Antibody Fv variants against a Burkholderiales fructosamine kinase family protein

The target was a fructosamine kinase family protein from Burkholderiales: MEHTADEHVKYKGYTIFPMPSLSAGELWFGGYEITKDGTPVCVRKNIFPGFFYSEAAWVDSIEHAKIEIDNLAM

The starting Fv, numbered sequentially along each chain, was: VH: EVQLVQSGAEVKKPGSSVKVSCKASGGTFSNYEISWVRQAPGQGLEWMGGIIISSGITNYAQKFQGRVTITADESTSTAYMELSSLRSEDTAVYYCARRNITTPDRKVSWGQGTLVTVSS VL: NFMLTQPHSVSESPGKTVTISCTRSSGDSGTLLAYWYQQRPGSAPTTVIYRNSNRASGVPDRFSGSIDSSSNSASLTISGLKTEDEADYYCQSIDVRSDNWVFGGGTKLTVL

Structure prediction before any mutation:
């Protein structure tokens, strides 16, 4: 279980919950949930590419989520 | 408490190779990633690469790609770093560092270091 | 890889507070995730802070870590300075593009 104290990011009124996962014990793949005011907006999983470090997948998840939120704000 | 015990100091000639060992105690070895970091005299820390023990997948810094090989032996809970084609600038203390990839803490534990001296 | 820049040295008197900065190169943006290590002369590094703000076991609560997104930086703050805090301090992150560790150049802390 990932530590939750630094496990979410606020961005443009949305909340991003990164959810990287270790696939078949080999590489970490990105994923996230986005909420707005506590209401679910979307969930994405198995975001390519896979990473050696879960921290890289965590950062990548947030960047993908920010792009998705930016598209919603358009 | 986690302990990482590295092999002893080595003196090498230019052009040769060195293989440093890092024996881990505590925890389940397959739950870890082990990285290798070196420090030249009076200089900062430099990451060389790492290995995910359970999969054997390695990740190398581009600077060392082609010269470094990182391996692990689960039966002895030991990781190894081999650096080939040694030059004088490879003189450094080599550290192994371990972190549990299955828990959220991601705390890094360090070995005591291994001095490798490359001299003609 | 991006670069992490630390001041070469900082100094402060016992009992005071010092902050050591760790600034990521200007061409890089996105979320910064930082670790901090303490290294005394002749010794291996030890972990002080992991994942931005979490203290390693046995580290006094006068050590704290933080991230400032607006300045693209991480900081290690040591309050109530003691002479035993005199050491080199390194920040470290992971560059998502290369999936590699990146270290700052290190900061020598002197307690006068």
């Amino acid at each position: 279980m990932e530590h939750t104290a630094d496990e979410h990011v606020k961005y443009k009124g949305y909340t991003i919950f990164p959810m990287p996962s270790l696939s078949a014990g080999e590489l970490w793949f990105g994923g996230y949930e986005i909420t707005k005011d506590g209401t679910p907006v979307c969930v994405r999983k198995n975001i390519f590419p896979g990473f050696f470090y879960s921290e890289a997948a965590w950062v990548d998840s947030i960047e993908h989520a920010k792009i998705e939120i930016d598209n919603l704000a358009m | 408490e986690v302990q990482l015990v590295q092999s002893g100091a080595e003196v090498k000639k230019p052009g040769s190779s060195v293989k440093v060992s890092c024996k881990a105690s505590g925890g389940t070895f397959s739950n870890y990633e082990i990285s290798w970091v070196r420090q030249a005299p009076g200089q900062g820390l430099e990451w060389m690469g790492g290995i995910i023990i359970s999969s054997g997948i390695t990740n190398y810094a581009q600077k060392f790609q082609g010269r470094v090989t990182i391996t692990a032996d689960e039966s002895t809970s030991t990781a190894y770093m081999e650096l080939s084609s040694l030059r004088s600038e490879d003189t450094a203390v080599y550290y192994c560092a371990r972190r549990n990839i299955t828990t959220p803490d991601r705390k890094v534990s360090w070995g005591q270091g291994t001095l490798v001296t490359v001299s003609s | 890889n991006f670069m992490l820049t630390q001041p070469h040295s900082v100094s402060e008197s016992p009992g005071k507070t010092v902050t050591i900065s760790c600034t990521r190169s200007s061409g890089d943006s996105g979320t910064l995730l930082a670790y901090w290590y303490q290294q005394r002369p002749g010794s291996a590094p030890t972990t002080v802070i992991y994942r931005n703000s979490n203290r390693a076991s046995g580290v006094p609560d006068r050590f704290s870590g933080s991230i400032d997104s607006s300045s693209n930086s991480a900081s290690l703050t040591i309050s109530g300075l003691k002479t035993e805090d005199e050491a080199d301090y390194y920040c470290q992150s992971i560059d998502v593009r290369s999936d590699n560790w990146v270290f700052g150049g290190g900061t020598k802390l002197t307690v006068l």

All structures and binding outcomes here were computed rather than measured.

Introducing heavy-chain E33Y, I101A and T102W with light-chain T31I sharply lowered predicted affinity. Heavy-chain E33 had rested against target F52 and Y53 and hydrogen-bonded to the tyrosine, while light-chain T31 had met target W58, I62 and E63. The other two positions had made little or no contact. The variant could not be placed reliably on the target, so the cause stayed open, and the starting design remained the current lead.

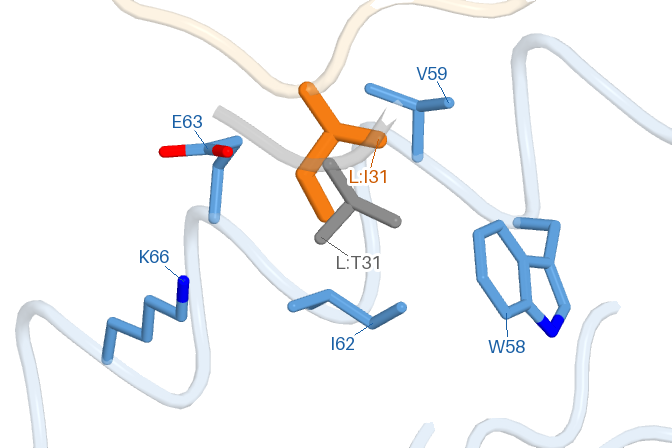
Light-chain T31I, with the old side chain in gray, the new one in orange, and target W58, V59, I62, E63 and K66 in blue. Throughout, dashed lines are the polar contacts of just the one model drawn; only those that persist from model to model count as bonds in the text.

For the light-chain S53Y and W101V variant, modelled affinity probably rose above the current lead's. The new tyrosine only grazed target D6. Valine at light-chain 101 still lay against target Y53 but gave up the tryptophan's hydrogen bond to it, and heavy-chain S35 lost its bond there too. Elsewhere, light-chain T31 gained a hydrogen bond to target E63 and light-chain I94 reached target A56, which may have compensated. Both substitutions were carried forward.

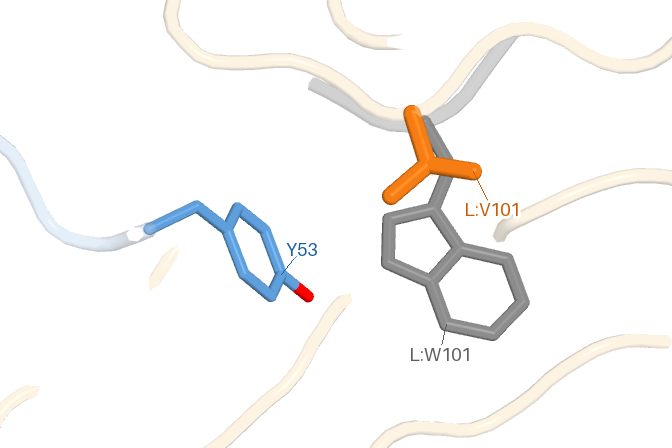
Light-chain W101V beside target Y53.

The predicted binding outcome for heavy-chain E33S, S55A and R99L with light-chain D99N was a large loss against the current lead. Three charges disappeared together. Heavy-chain E33 had hydrogen-bonded to target Y53, heavy-chain R99 had formed a salt bridge with target E55, and light-chain D99 had bonded to the backbone of target F52 and Y53. Heavy-chain S55 had leaned on target E26. Disruption of the polar network was a plausible cause, but no dependable structure emerged to confirm it.

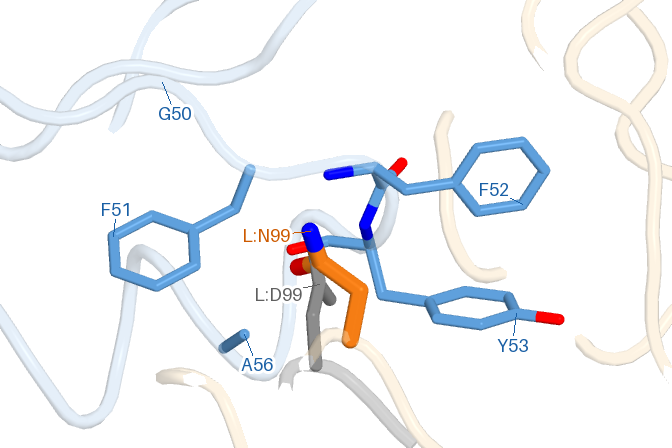
Light-chain D99N laid onto the earlier design's pose, near target F51, F52 and Y53.

Introducing light-chain Y53S and N54K kept predicted affinity about the same. The serine made no lasting contact, and the lysine traded the asparagine's contact with target D6 for a faint touch on target E7. This edge of the interface appeared to contribute little, and neither substitution was kept.

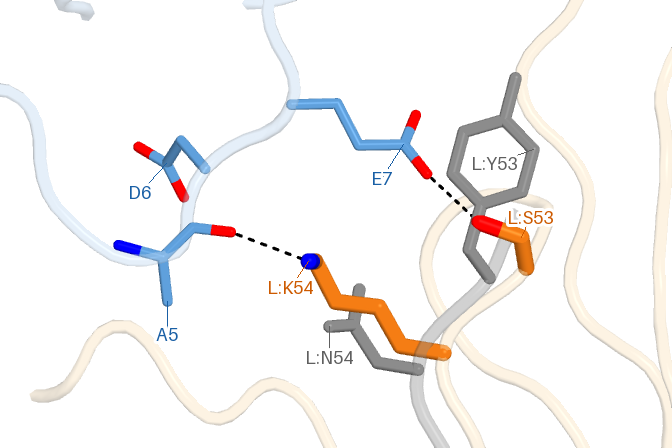
Light-chain N54K and Y53S near target A5, D6 and E7.

The heavy-chain S35R and I101F variant probably stayed level with the current lead in computed affinity. The arginine lay against target Y53 and formed a salt bridge with target E55, while the phenylalanine replaced glancing contacts with closer ones at target W28 and S54. Perhaps the cost of burying a large charged group offset the added contacts. The current lead was unchanged.

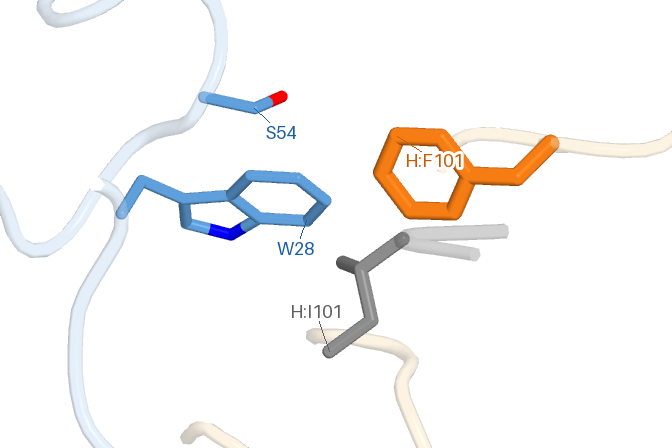
Heavy-chain I101F near target W28 and S54, with the old binder laid onto the new pose.

For heavy-chain I51E with light-chain V96M, the predicted outcome relative to the current lead was a loss. Light-chain V96 had nestled among target F51, A56 and V59, and the longer methionine exchanged A56 for D60. Heavy-chain 51 only brushed target F52 in either form, so any harm from glutamate may have come from putting a charge in a normally hydrophobic position of the antibody. Both were dropped.

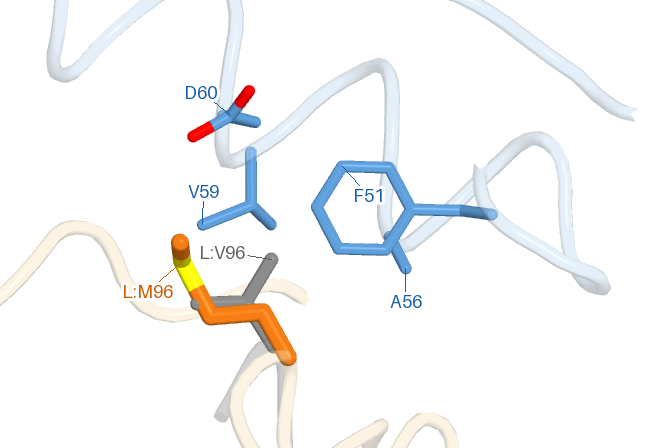
Light-chain V96M with target F51, A56, V59 and D60.

Introducing heavy-chain S55R, I57V and T58S with light-chain V96T lowered predicted affinity. The arginine added contact with target L22 and a salt bridge with target E26, and heavy-chain 58 stayed peripheral. However, the shorter valine at heavy-chain 57 lost target L27, and the more polar threonine at light-chain 96 lost target F51. The missing hydrophobic contacts may have outweighed the new charge pair, and the current lead stood.

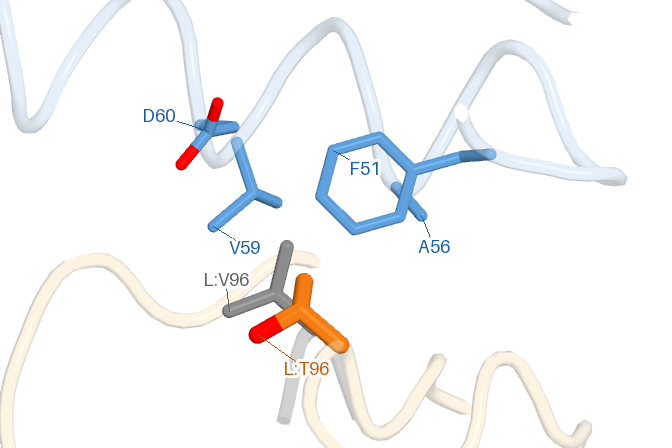
Light-chain V96T with target F51, A56, V59 and D60.

With heavy-chain E33D and light-chain Y35H, expected affinity probably climbed above that of the current lead. The shorter aspartate withdrew from target F52 and gave up the hydrogen bond to target Y53, while heavy-chain S35 regained its own bond to that tyrosine. Histidine preserved both the contact and the hydrogen bond with target E55, and light-chain R51 settled against target W58. Smaller side chains may have let their neighbors fit better, though neither could be credited alone. Both joined the current lead.

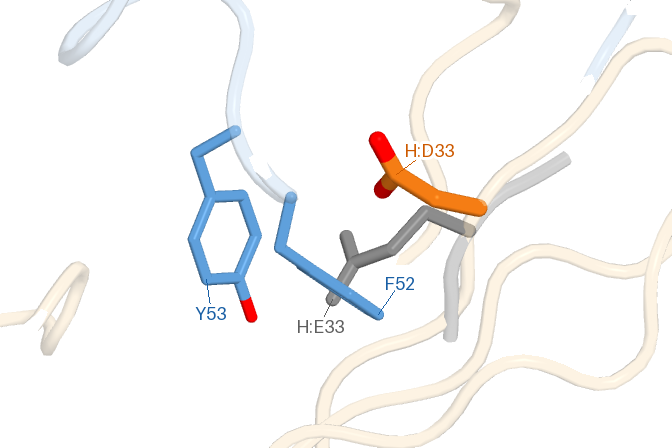
Heavy-chain E33D beside target F52 and Y53.

The computed outcome for heavy-chain R106I with light-chain G30N, H35F and D99K was a steep loss against the current lead. The first two positions had only skimmed the target. Phenylalanine could not supply the histidine's hydrogen bond to target E55, and lysine put a positive donor where aspartate had accepted hydrogen bonds from the backbone of target F52 and Y53. These were chemical suspicions only, since the variant had no trustworthy pose.

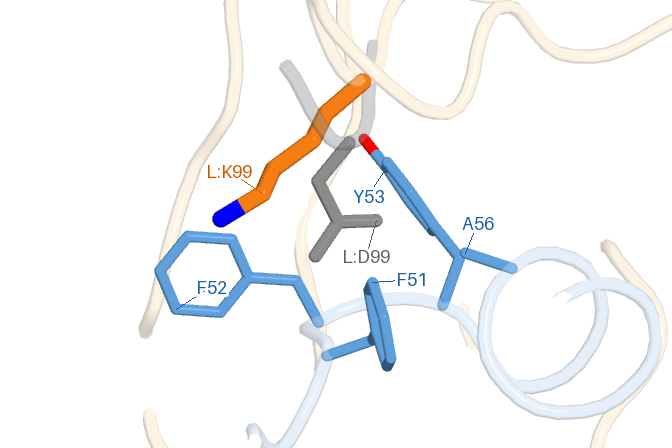
Light-chain D99K with target F51, F52, Y53 and A56.

Introducing heavy-chain S54F and I101L with light-chain R51S and I94M greatly reduced predicted affinity. The phenylalanine picked up target G25, and the leucine retained target L22 and W28. Light-chain 51, though, lost its salt bridge to target E7 and its contact with target W58. The methionine kept target Y53 and E55 but lost A56, and light-chain L33 and H35 each shed a contact with the same helix. A poorer light-chain fit was a reasonable reading, and nothing was kept.

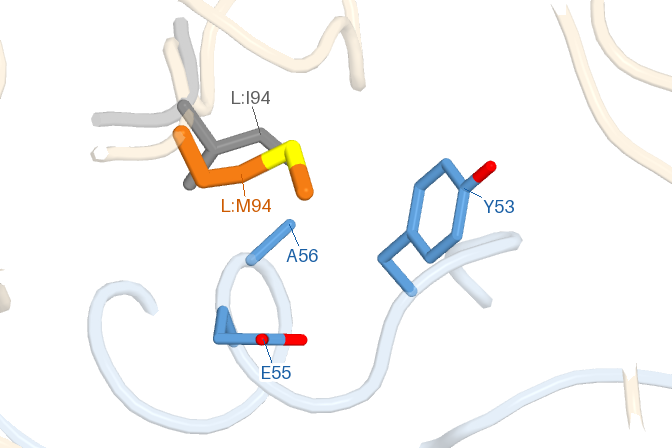
Light-chain I94M with target Y53, E55 and A56.

The light-chain N54P and D99I variant's modelled affinity probably sank far below the current lead's. Isoleucine touched target Y53 but lost the aspartate's contacts with target F51 and F52 and its backbone hydrogen bonds. Leaving those backbone groups without a partner was likely costly. The proline also loosened contact with target D6 and may have strained its own loop.

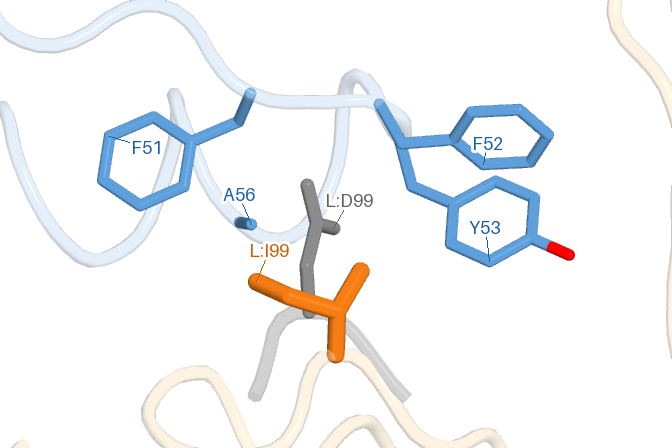
Light-chain D99I with target F51, F52, Y53 and A56.

Compared with the current lead, the predicted outcome for heavy-chain R99K with light-chain L33I was a wash. Lysine maintained the salt bridge to target E55 and added a hydrogen bond to target S54, while isoleucine covered target E55, W58 and V59 as leucine had. Light-chain H35 lost its hold on target E55, possibly cancelling any benefit. These conservative substitutions were not adopted.

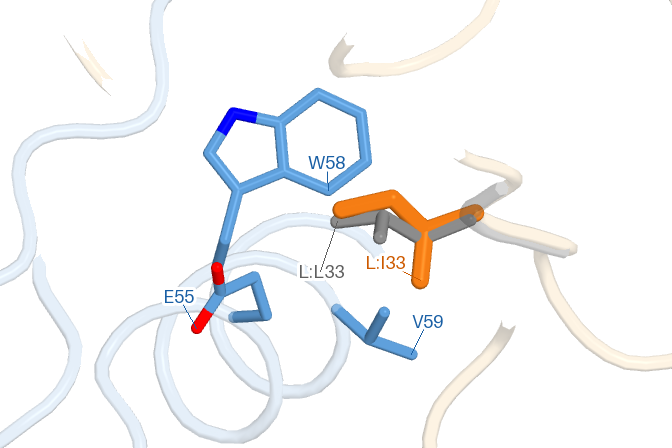
Light-chain L33I against target E55, W58 and V59.

Introducing heavy-chain I57P and light-chain R51L weakened predicted binding. Proline retained target F52 but no longer reached target E26 or L27. Leucine still lay on target W58 but could not replace the arginine's salt bridge with target E7. Either loss could have accounted for the decline, and the current lead stayed.

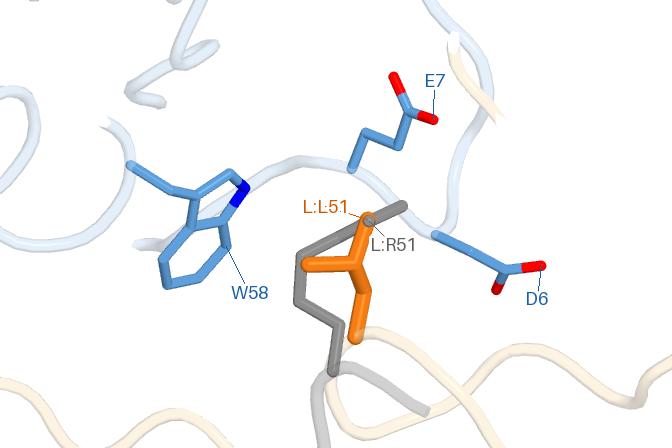
Light-chain R51L near target D6, E7 and W58.

For heavy-chain D33I, S35L and R106S with light-chain H35Y, computed affinity probably fell far below the current lead's. Isoleucine and leucine made nonpolar contacts with target F52 and Y53 respectively, but the hydrogen bond from heavy-chain S35 to that tyrosine vanished, although heavy-chain N59 formed one instead. Heavy-chain 106 lost a faint contact, and the restored light-chain tyrosine still bonded to target E55. The result suggested that target Y53 preferred polar neighbors at heavy-chain 33 and 35.

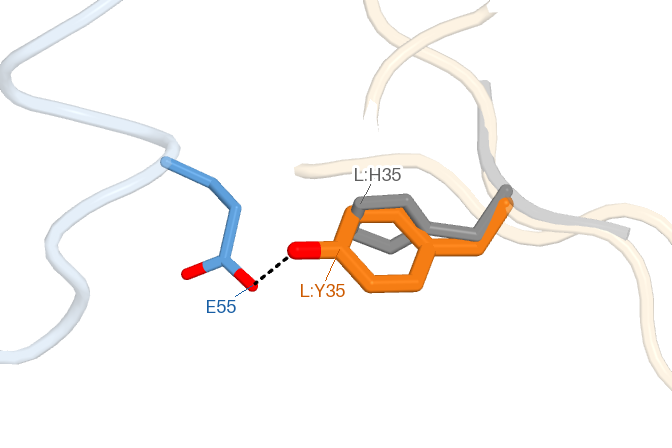
Light-chain H35Y beside target E55.

The predicted outcome for heavy-chain N59I with light-chain S29T, Y53S and V101W was a gain over the current lead. Isoleucine offered target F52 a more hydrophobic partner than asparagine, and tryptophan restored its hydrogen bond to target Y53. Light-chain 29, previously out of contact, made a backbone hydrogen bond with target K66, which also formed a salt bridge with light-chain D28. Light-chain T31 lost its bonds to target E63, and light-chain 53 stayed clear of the target. No single substitution could claim the gain, and all four were carried forward.

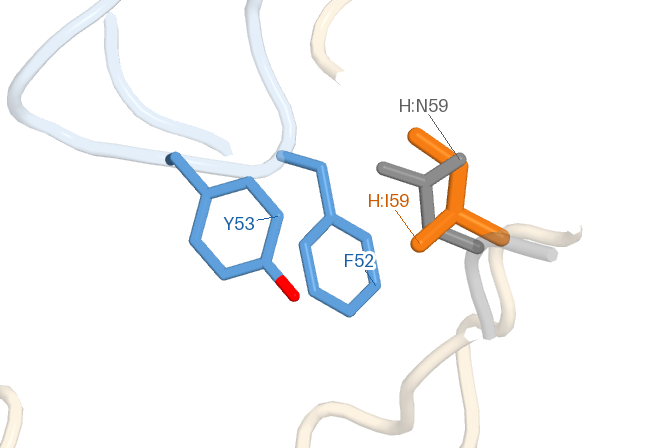
Heavy-chain N59I beside target F52 and Y53.

Introducing heavy-chain G50Y and light-chain N54Q cut predicted affinity severely. The glycine had sat just within reach of target F52 and Y53, while the asparagine had only brushed target T4 and A5. A bulky ring may have crowded the target's aromatic pair, but no reliable complex was available to check this. Neither was retained.

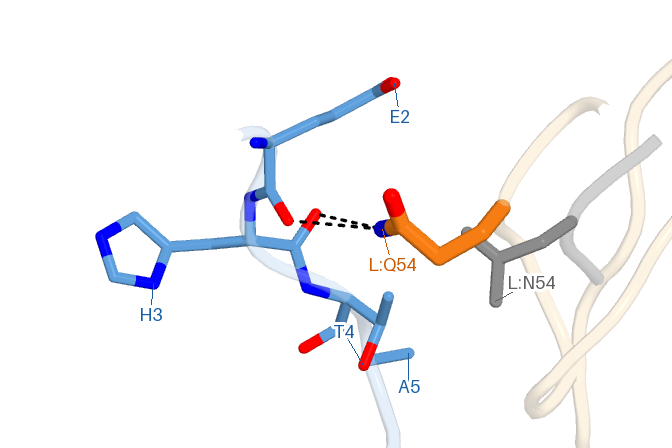
Light-chain N54Q near target E2, H3, T4 and A5.

The heavy-chain T58F and light-chain V96R variant's expected affinity probably dropped below the current lead's. Heavy-chain 58 remained marginal. The arginine gained a salt bridge with target D60 but lost target F51, and the first light-chain CDR exchanged its bonds to target K66 for bonds to target E63. As with methionine and threonine, compact, nonpolar valine seemed the better fit, although each replacement came with other substitutions.

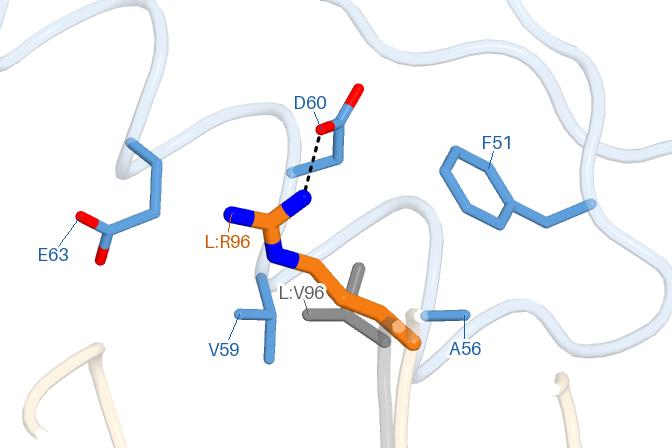
Light-chain V96R with target F51, A56, V59, D60 and E63.

The best design overall carried heavy-chain E33D and N59I and light-chain S29T and Y35H, with light-chain 53 and 101 back at their starting residues. It had a confidently modelled interface and was predicted to bind far better than the start.

Its sequence was: VH: EVQLVQSGAEVKKPGSSVKVSCKASGGTFSNYDISWVRQAPGQGLEWMGGIIISSGITIYAQKFQGRVTITADESTSTAYMELSSLRSEDTAVYYCARRNITTPDRKVSWGQGTLVTVSS VL: NFMLTQPHSVSESPGKTVTISCTRSSGDTGTLLAHWYQQRPGSAPTTVIYRNSNRASGVPDRFSGSIDSSSNSASLTISGLKTEDEADYYCQSIDVRSDNWVFGGGTKLTVL

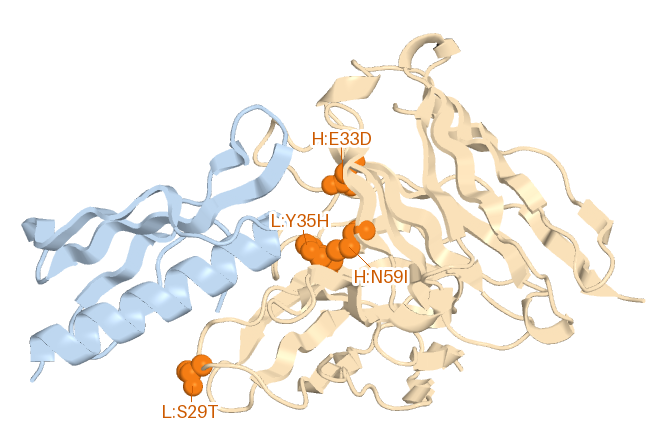
The whole final complex, with the target in pale blue, the binder in pale orange and side chains that differ from the start as orange spheres.

Overall, the predictions favored a binder built around target F52, Y53 and E55. Target F52 suited aliphatic partners, supplied by heavy-chain I52, I57 and I59, with I57 long enough to reach target L27 too. Target Y53 suited a mix of packing and hydrogen bonding from heavy-chain W47 and S35 and light-chain I94 and W101, although valine also served at light-chain 101. Target E55 was best matched by arginine or lysine at heavy-chain 99 and a hydrogen-bond donor at light-chain 35. Along the target helix, the preference was for aliphatic residues at light-chain 33 and 94, valine at light-chain 96, and polar contacts to target E63 and K66 at the rim.

The predictions most consistently disfavored variants that removed the acid at light-chain 99, which bonded to the target backbone, or at heavy-chain 33. They also went against variants with bulk at heavy-chain 50, a shorter side chain at heavy-chain 57 or no arginine at light-chain 51, though none of these was tested alone. Extra salt bridges were not enough to improve predicted binding, particularly where hydrophobic contacts were lost alongside them.